Designing a minibinder against an AlpA family transcriptional regulator

The target is a transcriptional regulator of the AlpA family from Rhodobacterales, and the sequence used may be just one domain of it.

Target sequence: MTALTNSTAIPAEPPKFSPAALVPNALLRTPDVCAVTGMARPTLYEAMAKGIFPRPIKLGEKSSAWGAAEVNMWCAYRLAGKTEDQLKTLVIELTEARKHCA

The binding site spans a helical stretch from Ala69 to Ala80, another from Leu90 to Cys101, and an early segment carrying Pro15, Phe17, Leu22 and Pro24. An 87-residue minibinder meets this surface with its first two helices.

Starting binder sequence: SNDGPPSPADRARLRAVAASMAAALRLLFFIYARKGKSASIPEFRSLQRILFEYVLSYLRNRRARRELRRFYERESRALTRELRALQ

In silico complex, binder last:
């Protein structure tokens, strides 16, 4: 599945879970996120640049990840047909939640 | 089959899906709790249902799906009650 889109196609199957995405507090790396969301790496980077997918959490100078709950929530929004503006709002809310979750 | 008792694989998937759903529902709760009195309870409940329907789609065994629904209903009510209490 691509980060389409165009309007018309609704995936015939749900996005595949990576095994890491099924761990409730897992930190997902780029390959897992691509597998779960169906986005290729360039599409994922474009989505982050447009603000329609959250940027990763820095784990160190060379290491970044996303929370599985964030990725699953984003996938639910996409499957429900949420607009680009709704996705941008979600990204803002997810990013803010990171600052206040302890 | 989808109509019989869940297999060990069905049960493992149910546990994983339920845990992932619970984590995402808690994240959604934290997002709405930070809105204070601006939080829309109907909107919160609608998004809970969207999230539930998304994760439910990963289960095929009908008994596992019913079990996830019962868990969802319990969690959803508890989180909604907590959000109302914060207002």
């Amino acid at each position: 599945m691509t980060a389409l889109t165009n309007s018309t196609a609704i995936p015939a199957e749900p996005p595949k879970f990576s095994p890491a995405a099924l761990v409730p507090n897992a930190l997902l790396r780029t390959p897992d996120v691509c597998a779960v969301t169906g986005m290729a790496r360039p599409t994922l980077y474009e989505a982050m640049a447009k603000g329609i997918f959250p940027r990763p959490i820095k784990l160190g100078e060379k290491s970044s990840a996303w929370g599985a709950a964030e990725v699953n929530m984003w996938c639910a929004y996409r499957l429900a047909g949420k607009t680009e503006d709704q996705l941008k709002t979600l990204v803002i809310e997810l990013t803010e939640a990171r600052k206040h979750c302890a | 089959s989808n109509d019989g008792p869940p297999s060990p694989a069905d049960r493992a998937r149910l546990r994983a899906v339920a845990a992932s759903m619970a984590a995402a529902l808690r994240l959604l709760f934290f997002i709405y709790a930070r809105k204070g009195k601006s939080a829309s309870i109907p909107e919160f409940r609608s998004l809970q249902r969207i999230l539930f329907e998304y994760v439910l789609s990963y289960l095929r065994n009908r008994r596992a799906r019913r079990e996830l629904r019962r868990f969802y209903e319990r969690e959803s009510r508890a989180l909604t009650r907590e959000l109302r209490a914060l207002q």

All structures and binding verdicts here come from computation, with nothing measured in the laboratory. Each variant mutates the binder and is compared with the running best, initially the starting design.

Is it true that I31D would leave predicted binding unaffected?

Result: No, predicted binding drops sharply. Ile31, in the binder's first helix, rests against the target's Glu93. With aspartate there, the model finds no convincing way to dock the binder. Replacing a hydrophobic side chain with a charged one probably removes useful packing, and an acid next to a glutamate may add repulsion.

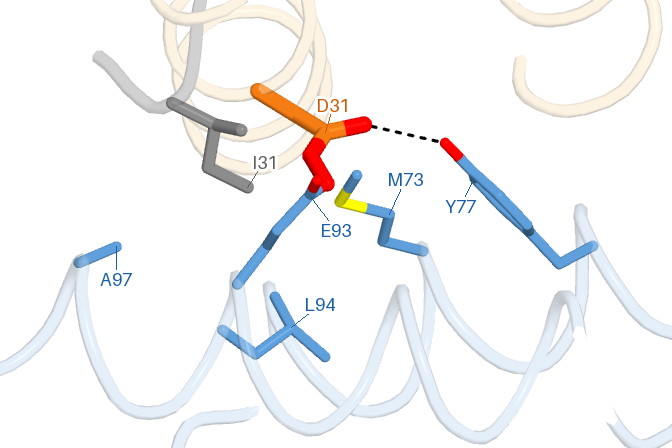
I31D near the target's Met73, Tyr77 and Glu93, with the old side chain gray, the new one orange and target residues blue. In every panel, a dashed line is a polar contact in that particular model; the text follows the consensus of the predictions, so the two can differ.

Is the F30R variant predicted to be a stronger binder?

Result: No, it is expected to bind about as well. The binder's Phe30, in the first helix, lies against the target's Cys101, while arginine only grazes Ala97 and Ala102. The ring's contact appears dispensable, but the mutation offers no gain and is not kept.

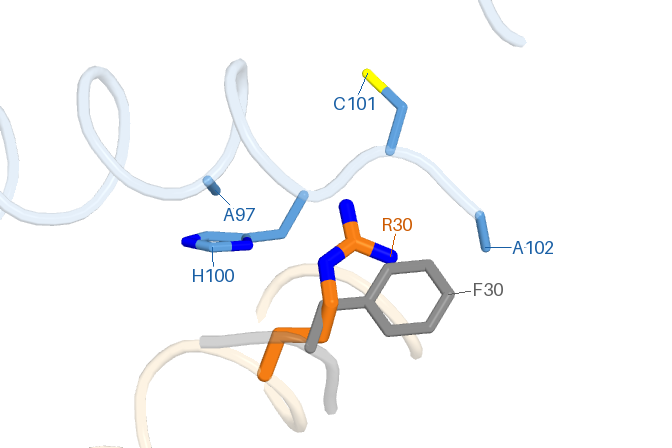
F30R beside the target's Ala97, His100, Cys101 and Ala102.

Compared with the running best, does the L51P version have improved predicted binding?

Result: No, modelled binding declines steeply. Leu51, in the binder's second helix, touches the target's Ala76, and the proline variant has no reliable docked arrangement. Proline lacks the backbone hydrogen that a helix needs for hydrogen bonding, so it may distort this helix as well as remove the leucine's contact.

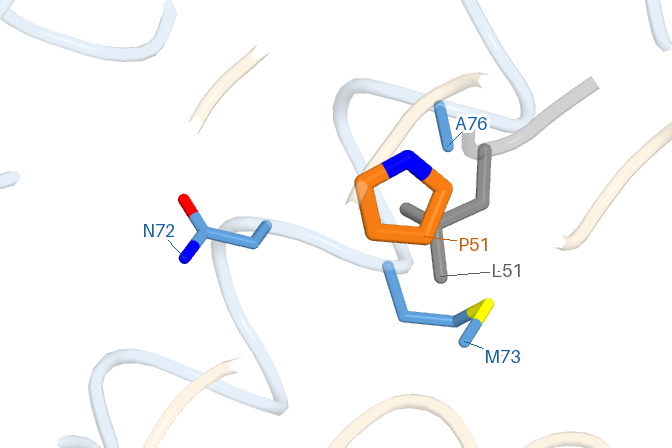
L51P with the target's Asn72, Met73 and Ala76.

Is predicted binding impaired by S20Y?

Result: Yes, severely. The binder's Ser20, in the first helix, forms a hydrogen bond with the backbone of the target's Leu22. With tyrosine, the complex can no longer be modelled with confidence. A serine reaching the target's main chain implies a close approach, which likely leaves no room for an aromatic ring.

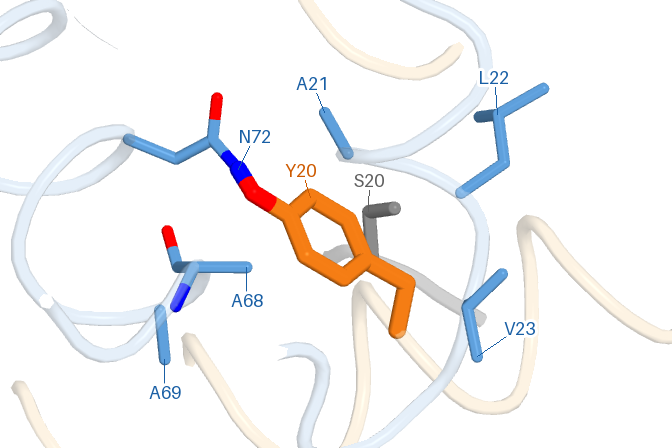
S20Y near the target's Ala21, Leu22, Val23 and Ala69.

Does the L27Y variant outperform the running best in predicted binding?

Result: No, it underperforms by a wide margin. Leu27, in the binder's first helix, nestles among the target's Ala69, Glu70, Met73 and Leu94, bridging two helices. The tyrosine variant finds no dependable placement. This largely hydrophobic recess probably fits leucine too snugly to accept a bigger, rigid side chain.

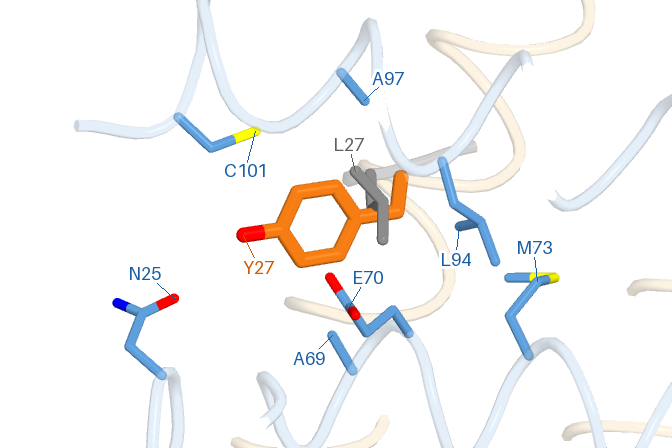
L27Y among the target's Ala69, Glu70, Met73 and Leu94.

How does K35E change predicted binding to the target?

Result: It erodes predicted binding. The binder's Lys35, in the first helix, has no consistent partner in this design, but glutamate puts a negative charge close to the target's Glu93. The hydrogen bond from binder Ser20 to target Leu22 also disappears. Repulsion may be shifting the helix, which suggests that a residue can matter through its charge even without a lasting contact.

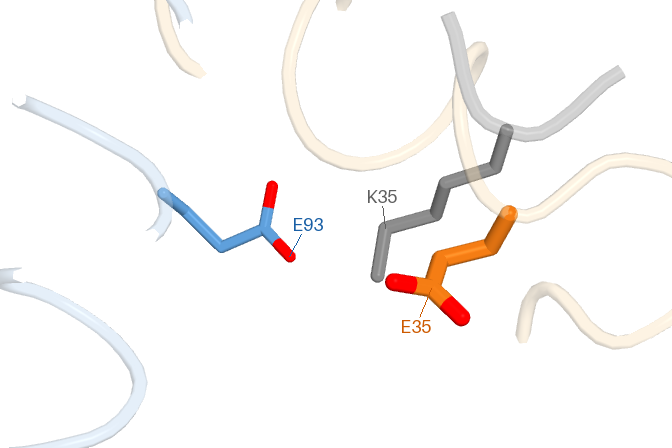
K35E and the target's Glu93.

Would L27F leave predicted binding as it is?

Result: No, it falls dramatically in the model. Phenylalanine replaces the binder leucine that sits among the target's Ala69, Glu70, Met73 and Leu94, and again no trustworthy complex emerges. Since phenylalanine lacks tyrosine's hydroxyl and fares poorly too, the size and shape of the ring are the likelier problem.

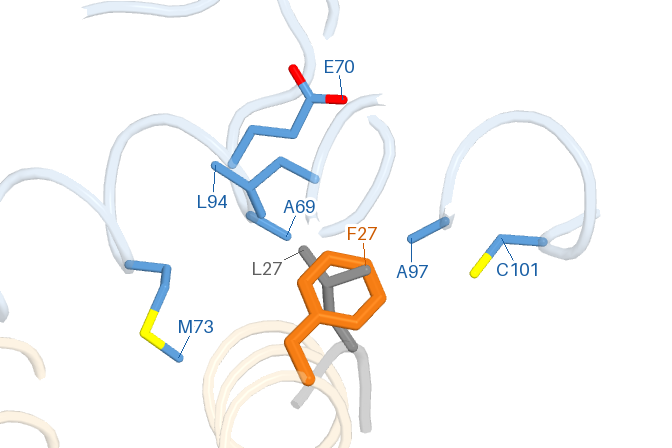
L27F surrounded by the target's Ala69, Glu70, Met73 and Leu94.

Is the L47D variant a stronger binder in the model?

Result: Yes, it is predicted to be much stronger. Leu47, in the binder's second helix, simply leans on the target's Tyr77 and Lys82. Aspartate still touches Tyr77, but also hydrogen bonds to it and forms a salt bridge with Lys82. Elsewhere, binder Ala24 gains contact with target Ala69, and binder Leu51 with target Met73.

A tyrosine hydroxyl and a lysine's positive charge are natural partners for a carboxylate, and leucine can satisfy neither, which plausibly explains the gain. L47D is carried forward in the new running best.

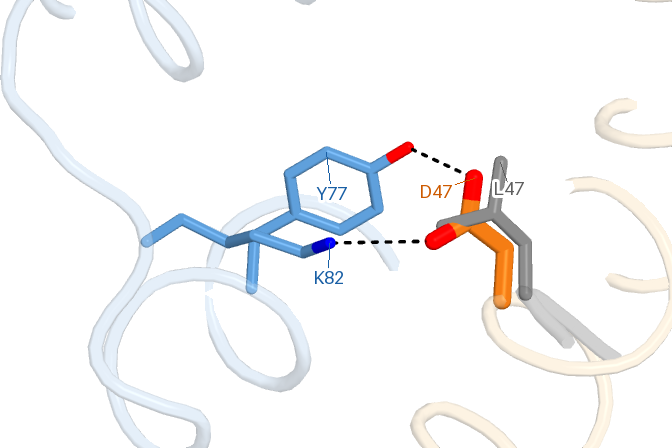
L47D with the target's Tyr77 and Lys82.

Set against the running best, does the E53N version show improved predicted binding?

Result: No, the two are on a par. Position 53 lies in the binder's second helix, where neither glutamate nor asparagine keeps a persistent contact with the target. Removing this charge seems to matter little, and Glu53 stays.

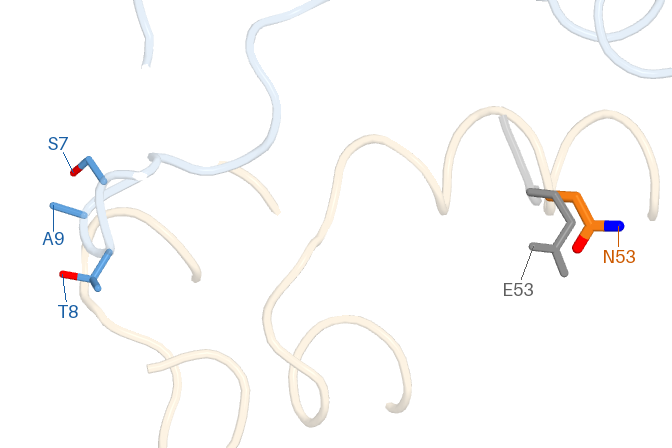
E53N with the target's Ser7, Thr8 and Ala9.

Does R34K impair predicted binding?

Result: No, predicted binding is preserved. The binder's Arg34, in the first helix, lies along the target's Glu96 and His100. Lysine keeps the positive charge but only brushes Glu96. The arginine's fuller contact apparently contributes little, and the running best is unchanged.

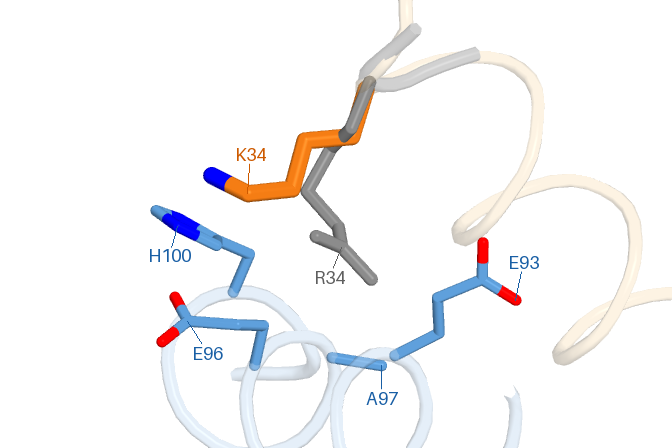
R34K near the target's Glu93, Glu96, Ala97 and His100.

Is the Y54L variant expected to outperform the running best at binding?

Result: No, it falls far behind in the prediction. Tyr54, in the binder's second helix, spreads across the target's Pro15, Asn72, Cys75, Ala76 and Leu79. Leucine retains Cys75 and Leu79 and picks up Phe17, but loses the rest.

Although binder Leu51 gains contact with target Ala76, the binder's Ala24, Phe30 and Arg34 part from the target's Ala69, Cys101 and His100, respectively. The broad ring seems to seat the whole binder in a way that a smaller hydrophobic side chain cannot.

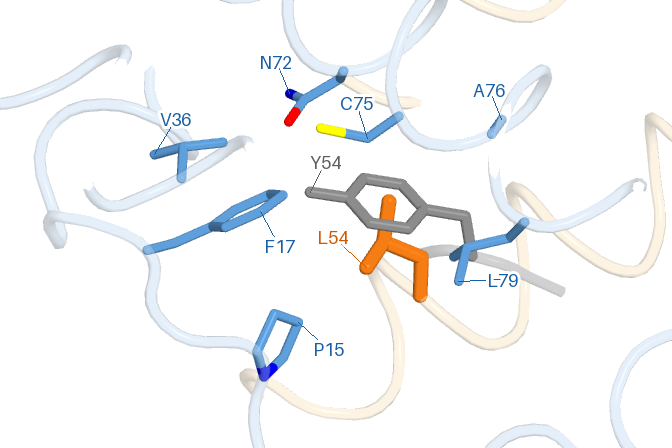
Y54L among the target's Pro15, Phe17, Asn72, Cys75, Ala76 and Leu79.

What does R34E do to predicted binding?

Result: It leaves predicted binding much as it is. Like the binder's original arginine, glutamate touches the target's His100. It adds a hydrogen bond there, but also brings a like charge close to the target's Glu96. These effects may cancel, though the similar showing of arginine, lysine and glutamate suggests a simply tolerant position. Arg34 is retained.

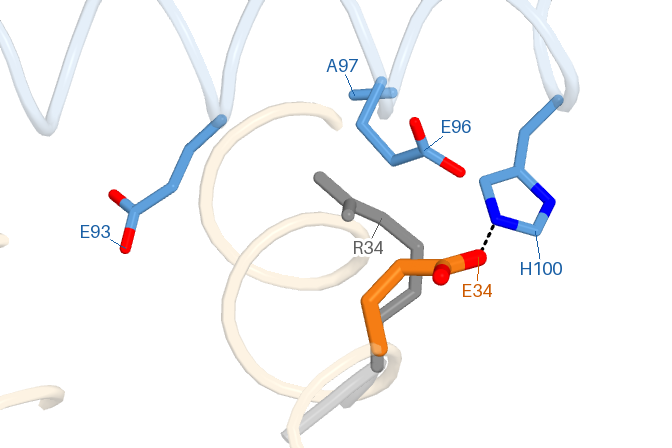
R34E beside the target's Glu93, Glu96, Ala97 and His100.

Is it true that I31D, now made in the design carrying L47D, would leave predicted binding unaffected?

Result: No, the predicted drop is again large. The binder's Ile31 still rests on the target's Glu93, and aspartate again leaves the docking uncertain. The added polar contacts on the second helix apparently cannot compensate for losing this hydrophobic side chain on the first.

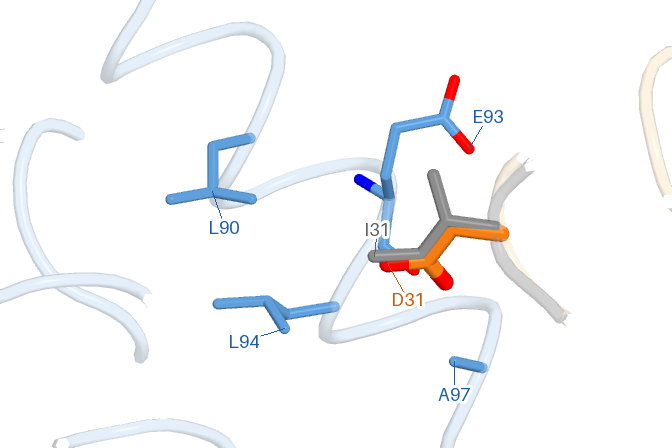
I31D laid onto the earlier design's pose, with the target's Leu90, Glu93, Leu94 and Ala97.

Is the R13E variant predicted to bind more strongly?

Result: No, it binds about as well in the model. Arg13, in the binder's first helix, touches the target's Phe17, and glutamate does the same. Both have a short run of carbon atoms that can lie against a ring, which may explain why reversing the charge makes little difference. The mutation is not adopted.

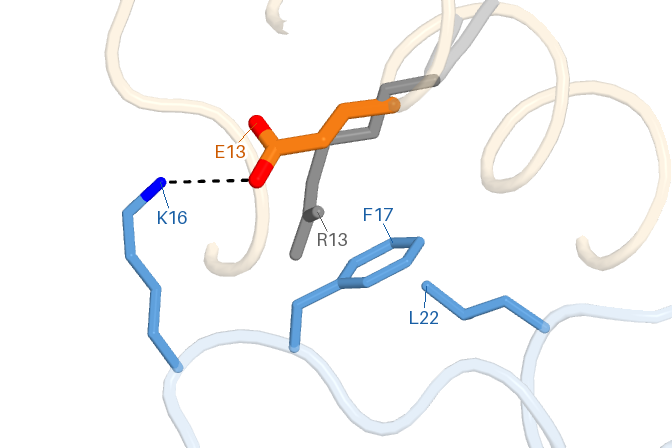
R13E near the target's Lys16, Phe17 and Leu22.

Relative to the running best, is predicted binding improved in the I31R version?

Result: No, it declines greatly. Where the binder's isoleucine only presses on the target's Glu93, arginine forms a salt bridge with it, and also touches and hydrogen bonds to Tyr77. However, the binder's Ser20, Phe30 and Arg34 lose their packing against the target's Leu22, Cys101 and His100, respectively.

The long side chain may make its new bonds at the cost of displacing the helix. With both charges faring badly, position 31 appears to need compact hydrophobic packing more than a partner for Glu93.

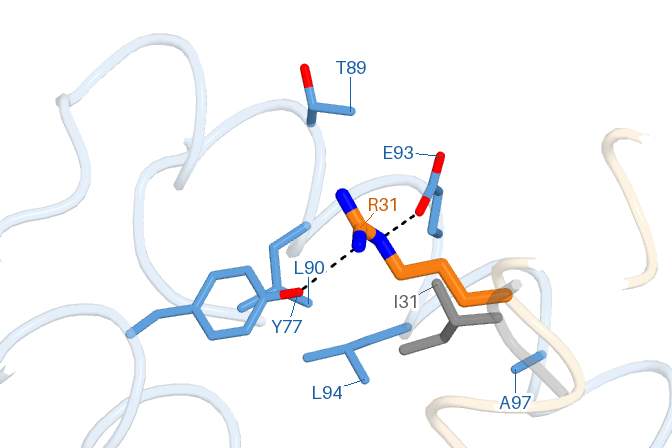
I31R with the target's Tyr77, Leu90, Glu93 and Leu94.

Is modelled binding impaired by V55Y?

Result: Not at all; predicted binding is enhanced. Val55, in the binder's second helix, makes no sustained contact with the target. Tyrosine reaches the target's Asn72, lying against it and forming a hydrogen bond. The binder's neighboring Tyr54 also gains a hydrogen bond to Asn72, and its Leu27 and Ile31 pick up contact with target Met73, while its Ala24 loses target Ala69.

The longer side chain probably helps by spanning a gap that valine leaves open and offering a polar partner to the asparagine's amide. V55Y joins L47D in the running best.

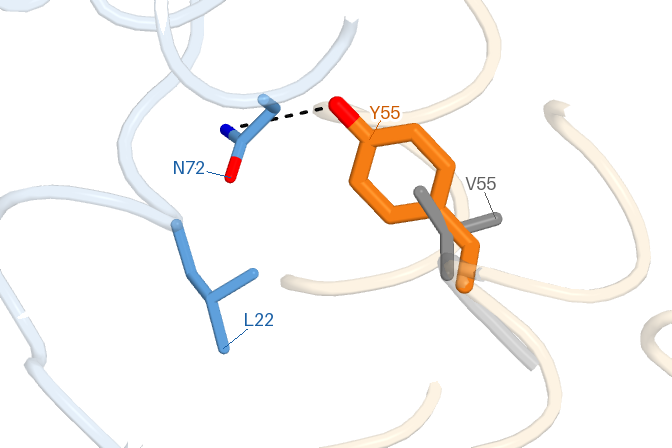
V55Y with the target's Leu22 and Asn72.

Does the L51F variant beat the running best in predicted binding?

Result: No, it underperforms. The binder's Leu51 now contacts the target's Met73, and phenylalanine extends that to Ala76 and Tyr77. Yet binder Ile31 loses target Met73, and binder Ile50 loses target Tyr77. The ring likely crowds out its neighbors, so wider contact at one position need not make a better interface.

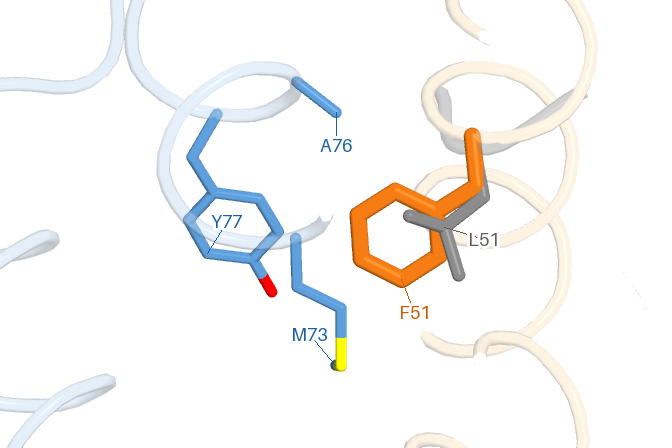
L51F against the target's Met73, Ala76 and Tyr77.

The best design overall carries L47D/V55Y. It is predicted to bind far better than the starting design, and its interface is modelled with confidence.

Final binder sequence: SNDGPPSPADRARLRAVAASMAAALRLLFFIYARKGKSASIPEFRSDQRILFEYYLSYLRNRRARRELRRFYERESRALTRELRALQ

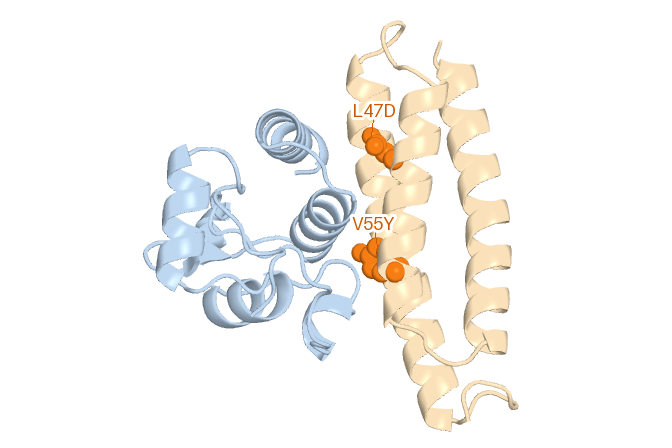
The whole final complex, with the target pale blue, the binder pale orange and the side chains that differ from the start as orange spheres.

For this target, the predictions favor a closely fitted hydrophobic center with well-matched polar contacts around it. The binder's Leu27, Ile31 and Leu51 gather around the target's Met73 and do best as medium-sized aliphatic residues. Binder position 54 favors tyrosine's broad ring over the target's Pro15, Cys75 and Leu79, and position 20 favors a small serine that can bond to the backbone of target Leu22.

The predicted gains come from aspartate at binder position 47, facing the target's Tyr77 and Lys82, and tyrosine at 55, reaching the target's Asn72. Lysine suits binder position 35, forming a salt bridge with target Glu93 in the final model, while binder positions 13, 30, 34 and 53 tolerate the substitutions tried. In the binder, the predictions argue against aromatic rings at 20, 27 and 51, proline at 51, either charge at 31, an acid at 35 and a smaller side chain at 54.